# Substitutions in a minibinder against a Pseudonocardia ACT domain protein

A tyrosine projecting from a helix was the landmark of the binding site on the target, an ACT domain-containing protein from Pseudonocardia. The same helix carried two aspartates, two leucines and an arginine, and an open β-strand edge ran beside it. All structures and binding outcomes described here were computational predictions, not measurements.

Target sequence: MNAPTAERTRPGSDPTEHGHVVSLLLTDADDGLYKVLTTLRSRRWKVRSLRVDMSGEIGRVDLVVTRDGRDADLLLEQMRRVVPVVRADLC

Starting binder, 91 residues: NKLEFILPMGDYPDLTISFKPESKDKELAKKIVLVLLEIALDDEKIAKKEAKQINKLIDKYGGVKLIIDITLKGGIIVIYVDVEPYDEKNN

This is the structural model for those sequences.
Amino acid sequence: MNAPTAERTRPGSDPTEHGHVVSLLLTDADDGLYKVLTTLRSRRWKVRSLRVDMSGEIGRVDLVVTRDGRDADLLLEQMRRVVPVVRADLC
Amino acid sequence: NKLEFILPMGDYPDLTISFKPESKDKELAKKIVLVLLEIALDDEKIAKKEAKQINKLIDKYGGVKLIIDITLKGGIIVIYVDVEPYDEKNN
Repeated sequence: MNAPTAERTRPGSDPTEHGHVVSLLLTDADDGLYKVLTTLRSRRWKVRSLRVDMSGEIGRVDLVVTRDGRDADLLLEQMRRVVPVVRADLC
Repeated sequence: NKLEFILPMGDYPDLTISFKPESKDKELAKKIVLVLLEIALDDEKIAKKEAKQINKLIDKYGGVKLIIDITLKGGIIVIYVDVEPYDEKNN
């Protein structure tokens, strides 16, 4: 089994199969970041891990959210509707 | 400036957030900080309380020179707020 999370397995459990791992690229730093974050909150995604790097012209957001019985394609769709999000990929 | 919070024992997300507000809009910067803290702390009341310290820095140094790094790991949240000299080199 080539689990997408094998590289980052945390000690003591295999929790990564319980979350959606998503990578985002943003073209509009402050406004894009705000919209992504408020979308996560308004759609009630529970964040387990969030990494944000807005130091370059293209912002990067890597996130892990709890599945909460919802498919990853719903999260991707919600993220892709945020105008400054130019890419959203399931990892 | 470094703000450090020791949180009660709990199940907190792992966060590593680095962003640099480019806007002179202090209110947008405050909104970003608030929603980041809401995500990090999963508690709107505590997030609003802790945002006040950062909001004071935004009011004092606001503009395109504010850098905010947030790390939450192991029940300790560290918020590093750096203020470059306004327009150190004006790029």

Strand 2 of the binder and its preceding loop paired with the backbone of target R48, L50 and V52, while helix 1 lay against target Y34, L37 and R41. Below, residues belong to the binder unless assigned to the target, and "the parent" means the best design at the time.

(1) D14Y+S18A+E44V replaced D14, backbone-bonded to target R48 and L50; S18, backbone-bonded to target V52; and E44, salt-bridged to target R41. Predicted affinity was lower. The binder docked differently, with no stable contact from Y14 or A18, and V44 only grazed target R41. Valine cannot form a salt bridge, but that loss could not be separated from the disrupted strand pairing.

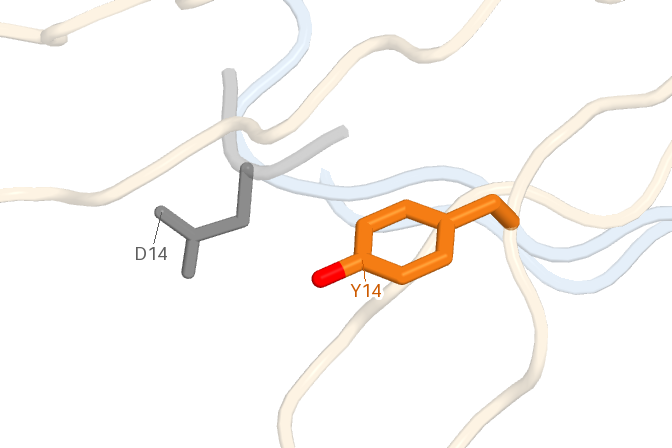
D14Y, with the old binder overlaid on the new pose, the old side chain gray and the new orange; target residues, blue in other close-ups, are too distant to appear. Here and below, any dashes link polar atoms that lie close in one sampled model; the text follows the consensus of the predictions, so the two can differ.

(2) P13N+I39V+D42W changed a proline resting on target R48, an isoleucine against target L37, R41 and V47, and an aspartate paired with target K46. Predicted affinity was about the same, and the parent was kept. N13 still met target R48, V39 contacted target L40, R41 and V47, and W42 spread over target R41, R44, W45 and K46. These contacts, with a backbone bond from V39 to target V47, may have offset the release of target V52 by T16 and I17.

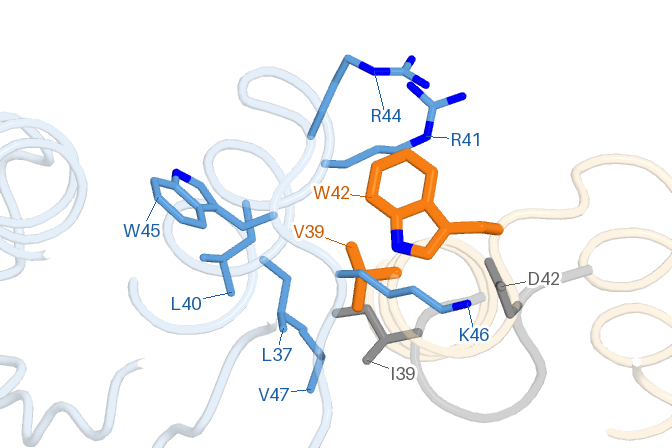
I39V and D42W with target L37, L40, R41, R44, W45, K46 and V47.

(3) D14H+P21E+K31Y altered the loop residue bonded to target R48 and L50, a proline just reaching target D30, and the lysine lying on target Y34. The mutant had much lower predicted affinity. It could not be placed reliably on the target, so no contacts were available to explain the loss.

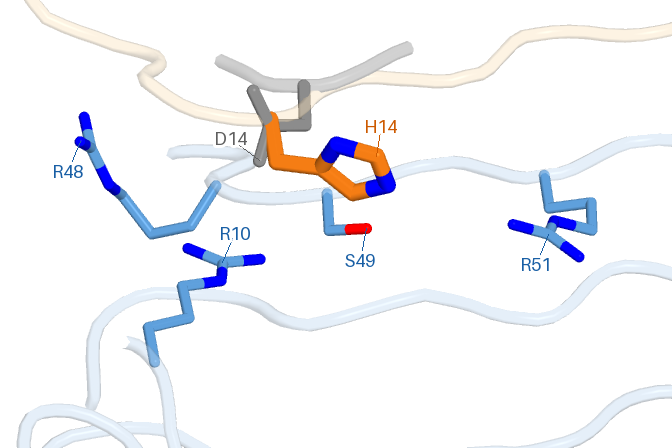
D14H overlaid on the parent's pose, near target R10, R48, S49 and R51.

(4) I17L+L28K+I32L exchanged three aliphatic residues: I17 had touched target L50 and V52, and both L28 and I32 had touched target D30 and Y34. Predicted affinity fell. L17 kept only target V52, K28 formed a salt bridge with target D31, L32 met target L33 and Y34, and S18 lost its backbone bond. The new charge pair apparently did not repay the lost packing and strand pairing.

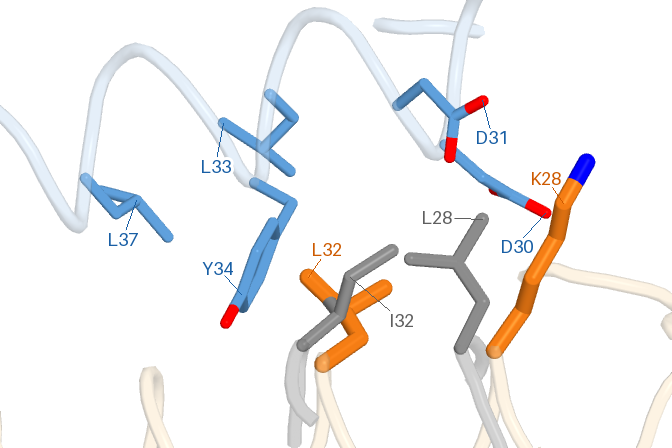
I32L and L28K with target D30, D31, L33, Y34 and L37.

(5) E38D shortened the helix 1 glutamate that formed a salt bridge with target R41. Predicted affinity was essentially unchanged, and the substitution was not retained. D38 preserved the bridge and also lay against the arginine, suggesting that either acid could reach this long, flexible partner.

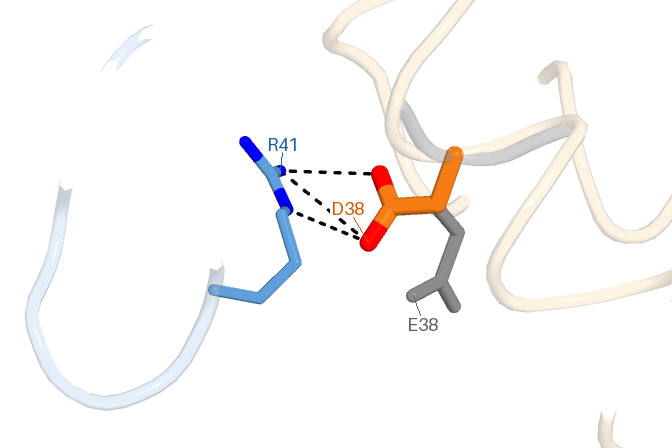
E38D beside target R41.

(6) I17W put a large aromatic ring where isoleucine had contacted target L50 and V52. The mutant roughly matched the parent in predicted affinity and did not replace it. W17 touched target L33 and V52, and I32 also reached target L33, but the S18 backbone bond and the D42 salt bridge disappeared. There seemed to be room for bulk here, with gains and losses cancelling.

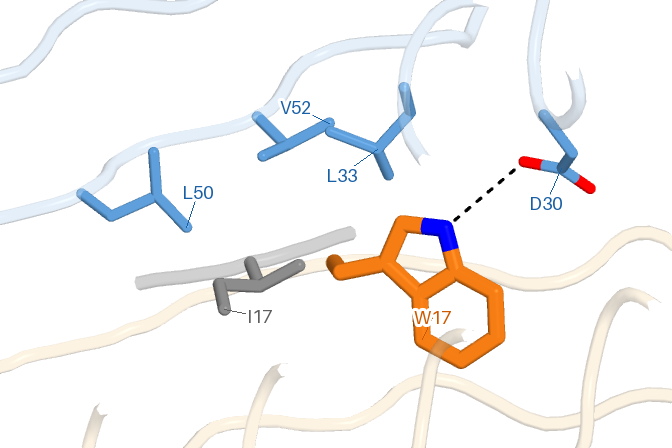
I17W among target D30, L33, L50 and V52.

(7) K20N+I32A+E38D changed a lysine at the fringe of target D30, the isoleucine on target D30 and Y34, and the glutamate paired with target R41. Predicted affinity dropped sharply, and no dependable binding geometry emerged. Because E38D alone had been tolerated, suspicion fell on the other two substitutions, particularly I32A, which removed most of a hydrophobic side chain between the helices.

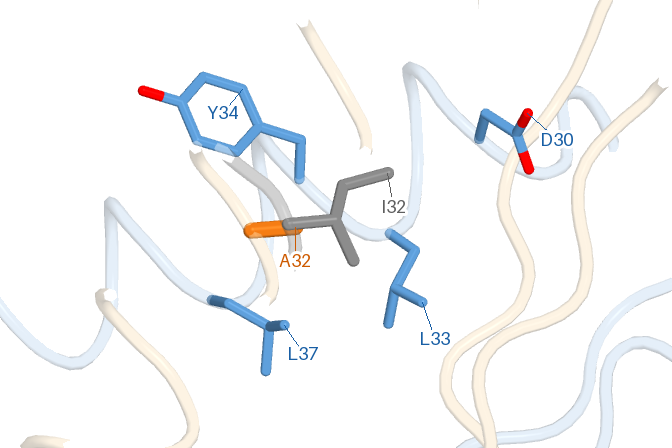
I32A overlaid on the parent's pose, with target D30, L33, Y34 and L37.

(8) F19L removed the ring that rested on target L33 and M54. There was little change in predicted affinity, so the parent stood. L19 contacted target V52 instead, L15 moved from target L50 to target V47 and R48, and T16 traded its backbone bond with target V52 for one with target R48, which D14 released. The strand appeared able to rearrange around a smaller hydrophobic residue.

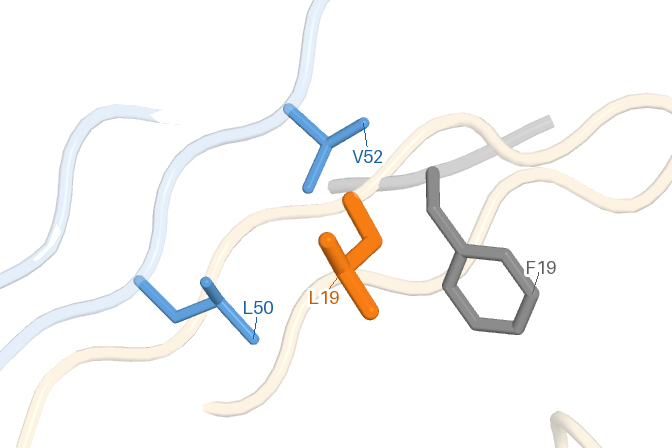
F19L with target L50 and V52, the old binder overlaid on the new pose.

(9) I32A+E38W+I39F altered helix 1 where I32 met target D30 and Y34, E38 paired with target R41, and I39 touched target L37, R41 and V47. Predicted affinity was much lower. In a shifted pose, A32 and W38 made only glancing contacts, while F39 stayed on target L37 and V47. K31 gained a salt bridge to target D30, but P13, D14 and I17 lost contacts. Removing both a packing residue and an acid plausibly contributed.

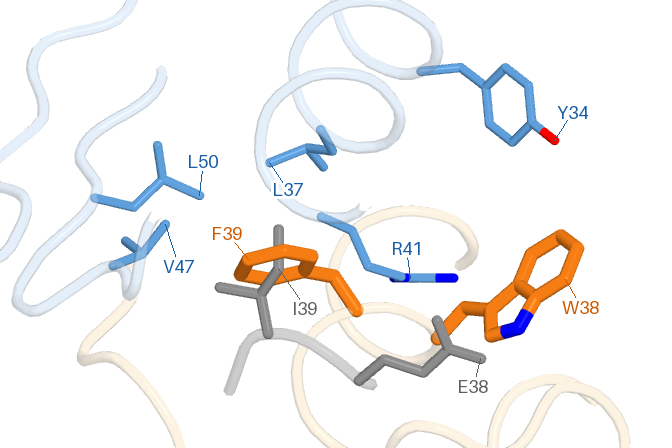
I39F and E38W with target Y34, L37, R41, V47 and L50.

(10) E44D shortened the other acid paired with target R41, this one on helix 2. Predicted affinity stayed level, and the parent was retained. D44 maintained the salt bridge, so side-chain length seemed to matter as little here as at position 38.

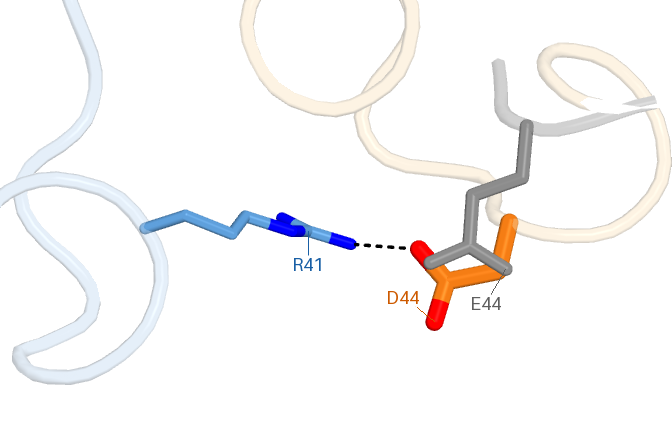
E44D beside target R41.

(11) S18N replaced the strand 2 serine whose backbone bonded to target V52. Predicted affinity was much higher, and this mutant became the parent. N18 formed backbone bonds with both target V52 and M54. P13 gained contact with target V47 and I32 with target L33, although D42 lost its bridge to target K46. Longer strand pairing was the likely benefit. Since those bonds involved the main chain, the contacts did not reveal how the asparagine side chain encouraged them.

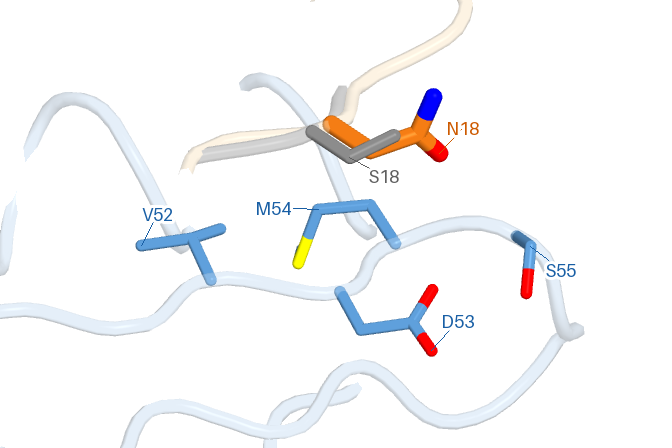
S18N alongside target V52, D53, M54 and S55.

(12) D11E+L36V+E38R changed a loop residue with no stable contact, a leucine against target L37, and the glutamate bridged to target R41. The result was a far lower predicted affinity, with no trustworthy placement of the binder. Setting an arginine opposite an arginine probably turned attraction into repulsion, though the shorter valine may also have cost packing.

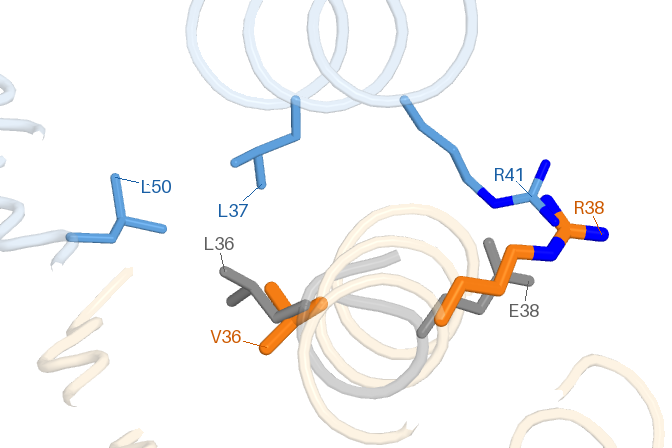
E38R and L36V with target L37, R41 and L50.

(13) L28K, now alone, replaced the leucine lying across target D30, D31 and Y34. Predicted affinity was lower than the parent's. K28 touched target D30 and formed a salt bridge with target D31 but left target Y34; elsewhere, E44 gained a bridge to target R41. As in mutant 4, hydrophobic contact with the tyrosine seemed worth more than a charge pair that must compete with water.

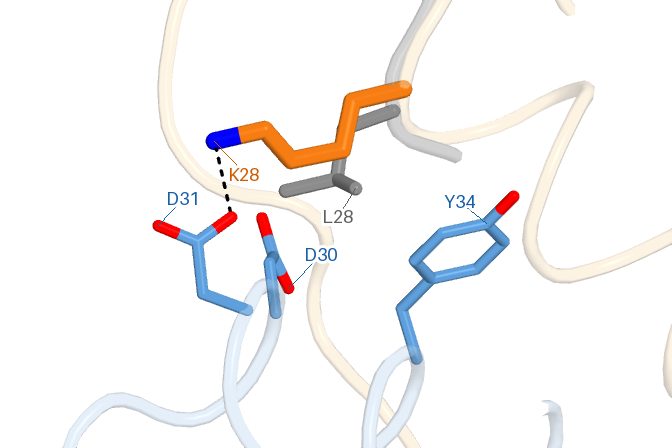
L28K with target D30, D31 and Y34.

(14) L28K+K31N+I32V changed three residues that all touched target Y34, with L28 also on target D30 and D31, and I32 on target D30 and L33. Predicted affinity fell steeply. K28 retained only target D30, N31 stayed on the tyrosine, and V32 met target L33 and Y34, while D42 lost a bridge to target R41. The drop exceeded that of L28K alone, suggesting that one or both shorter side chains further weakened the packing.

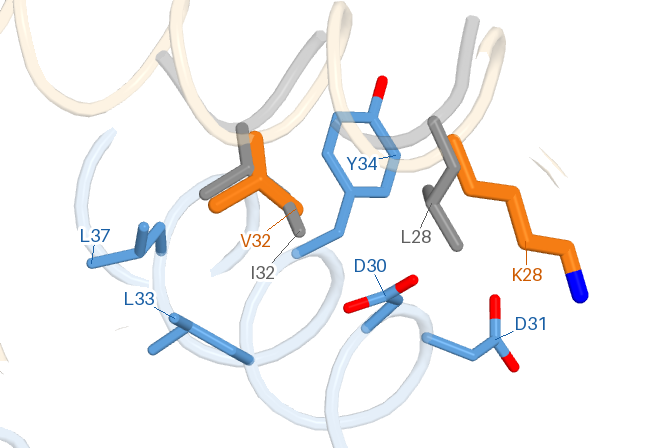
I32V and L28K with target D30, D31, L33, Y34 and L37.

(15) E38K reversed the charge of the glutamate paired with target R41. This single substitution gave a much lower predicted affinity. K38 still lay against the arginine but could not form a salt bridge, and D14, T16 and N18 lost backbone bonds to target L50, V52 and M54, respectively. Taken with the tolerated E38D, this implied that negative charge here helped keep even the neighbouring strand seated.

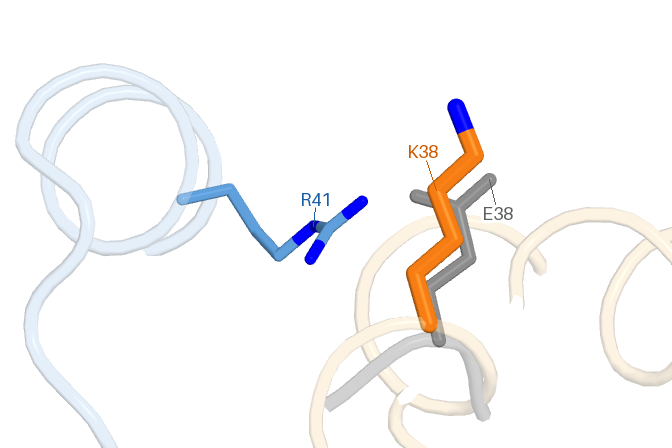
E38K beside target R41.

(16) N1Q+P21M+E22Y changed the N-terminal residue, which had no stable contact, and two strand 2 residues that only brushed target D30. Predicted affinity rose, and all three substitutions passed into the new parent. Q1 remained uninvolved, M21 lay against target D30 and M54, and Y22 rested on target S55. The pose shifted along the strand: D14 gave up its backbone bonds, T16 gained one to target R48 and N18 one to target L50, and F19 reached target V52. Replacing proline, which lacks a backbone NH, may have favored a more regular strand while the new side chains added packing, but no substitution was tested alone.

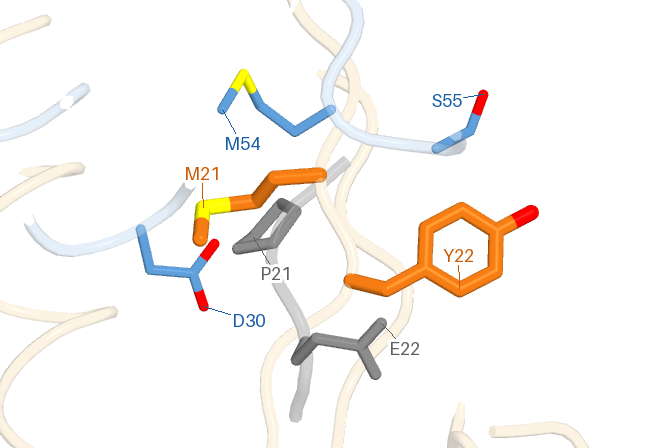
P21M and E22Y with target D30, M54 and S55, the old binder overlaid on the new pose.

(17) L15E+E38L+I39V replaced a leucine marginally touching target V47 and R48, the glutamate bridged to target R41, and the isoleucine on target L37 and V47. Predicted affinity was far lower. E15 contacted target R48, L38 met target R41 without a charge pair, and V39 touched target R41 and V47. T16 lost its backbone bonds to target R48 and L50, and K20 its bond to target M54. The resemblance to E38K pointed to the missing acid, although the other substitutions may have contributed.

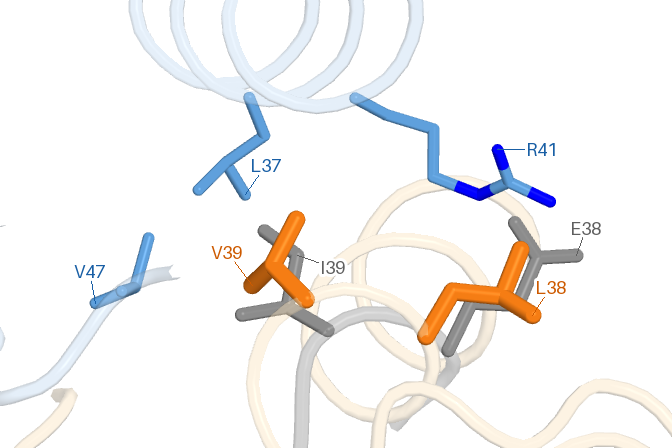
I39V and E38L with target L37, R41 and V47.

The best design was mutant 16, which carried N1Q+S18N+P21M+E22Y relative to the start. It had a confidently modelled interface and much higher predicted affinity than the starting binder.

Final sequence: QKLEFILPMGDYPDLTINFKMYSKDKELAKKIVLVLLEIALDDEKIAKKEAKQINKLIDKYGGVKLIIDITLKGGIIVIYVDVEPYDEKNN

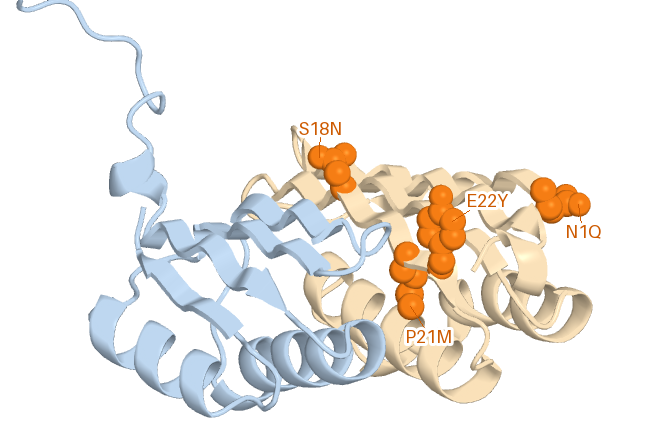
The final complex, with the target pale blue, the binder pale orange and the side chains that differ from the start as orange spheres.

Overall, the predictions favored a binder that paired along the target's strand edge while covering the adjacent helix. In the final design, the backbones of T16, N18 and K20 bonded to target R48, L50, V52 and M54, supported by hydrophobic side chains at positions 17 and 19, where some change in size was tolerated. Asparagine at 18 gave the clearest single gain, and methionine at 21 and tyrosine at 22 were favored as part of a group.

On helix 1, the predictions favored aliphatic residues at 28, 32, 35 and 39 over target L33, Y34, L37 and V47, with K31 also lying on the tyrosine. Target R41 was best met by acids at 38 and 44, each of which accepted aspartate when changed singly. The changes to avoid were a positive charge at 38 and lysine at 28, despite the nearby target aspartates. Combinations that shrank I32 or removed either acid also had lower predicted affinity.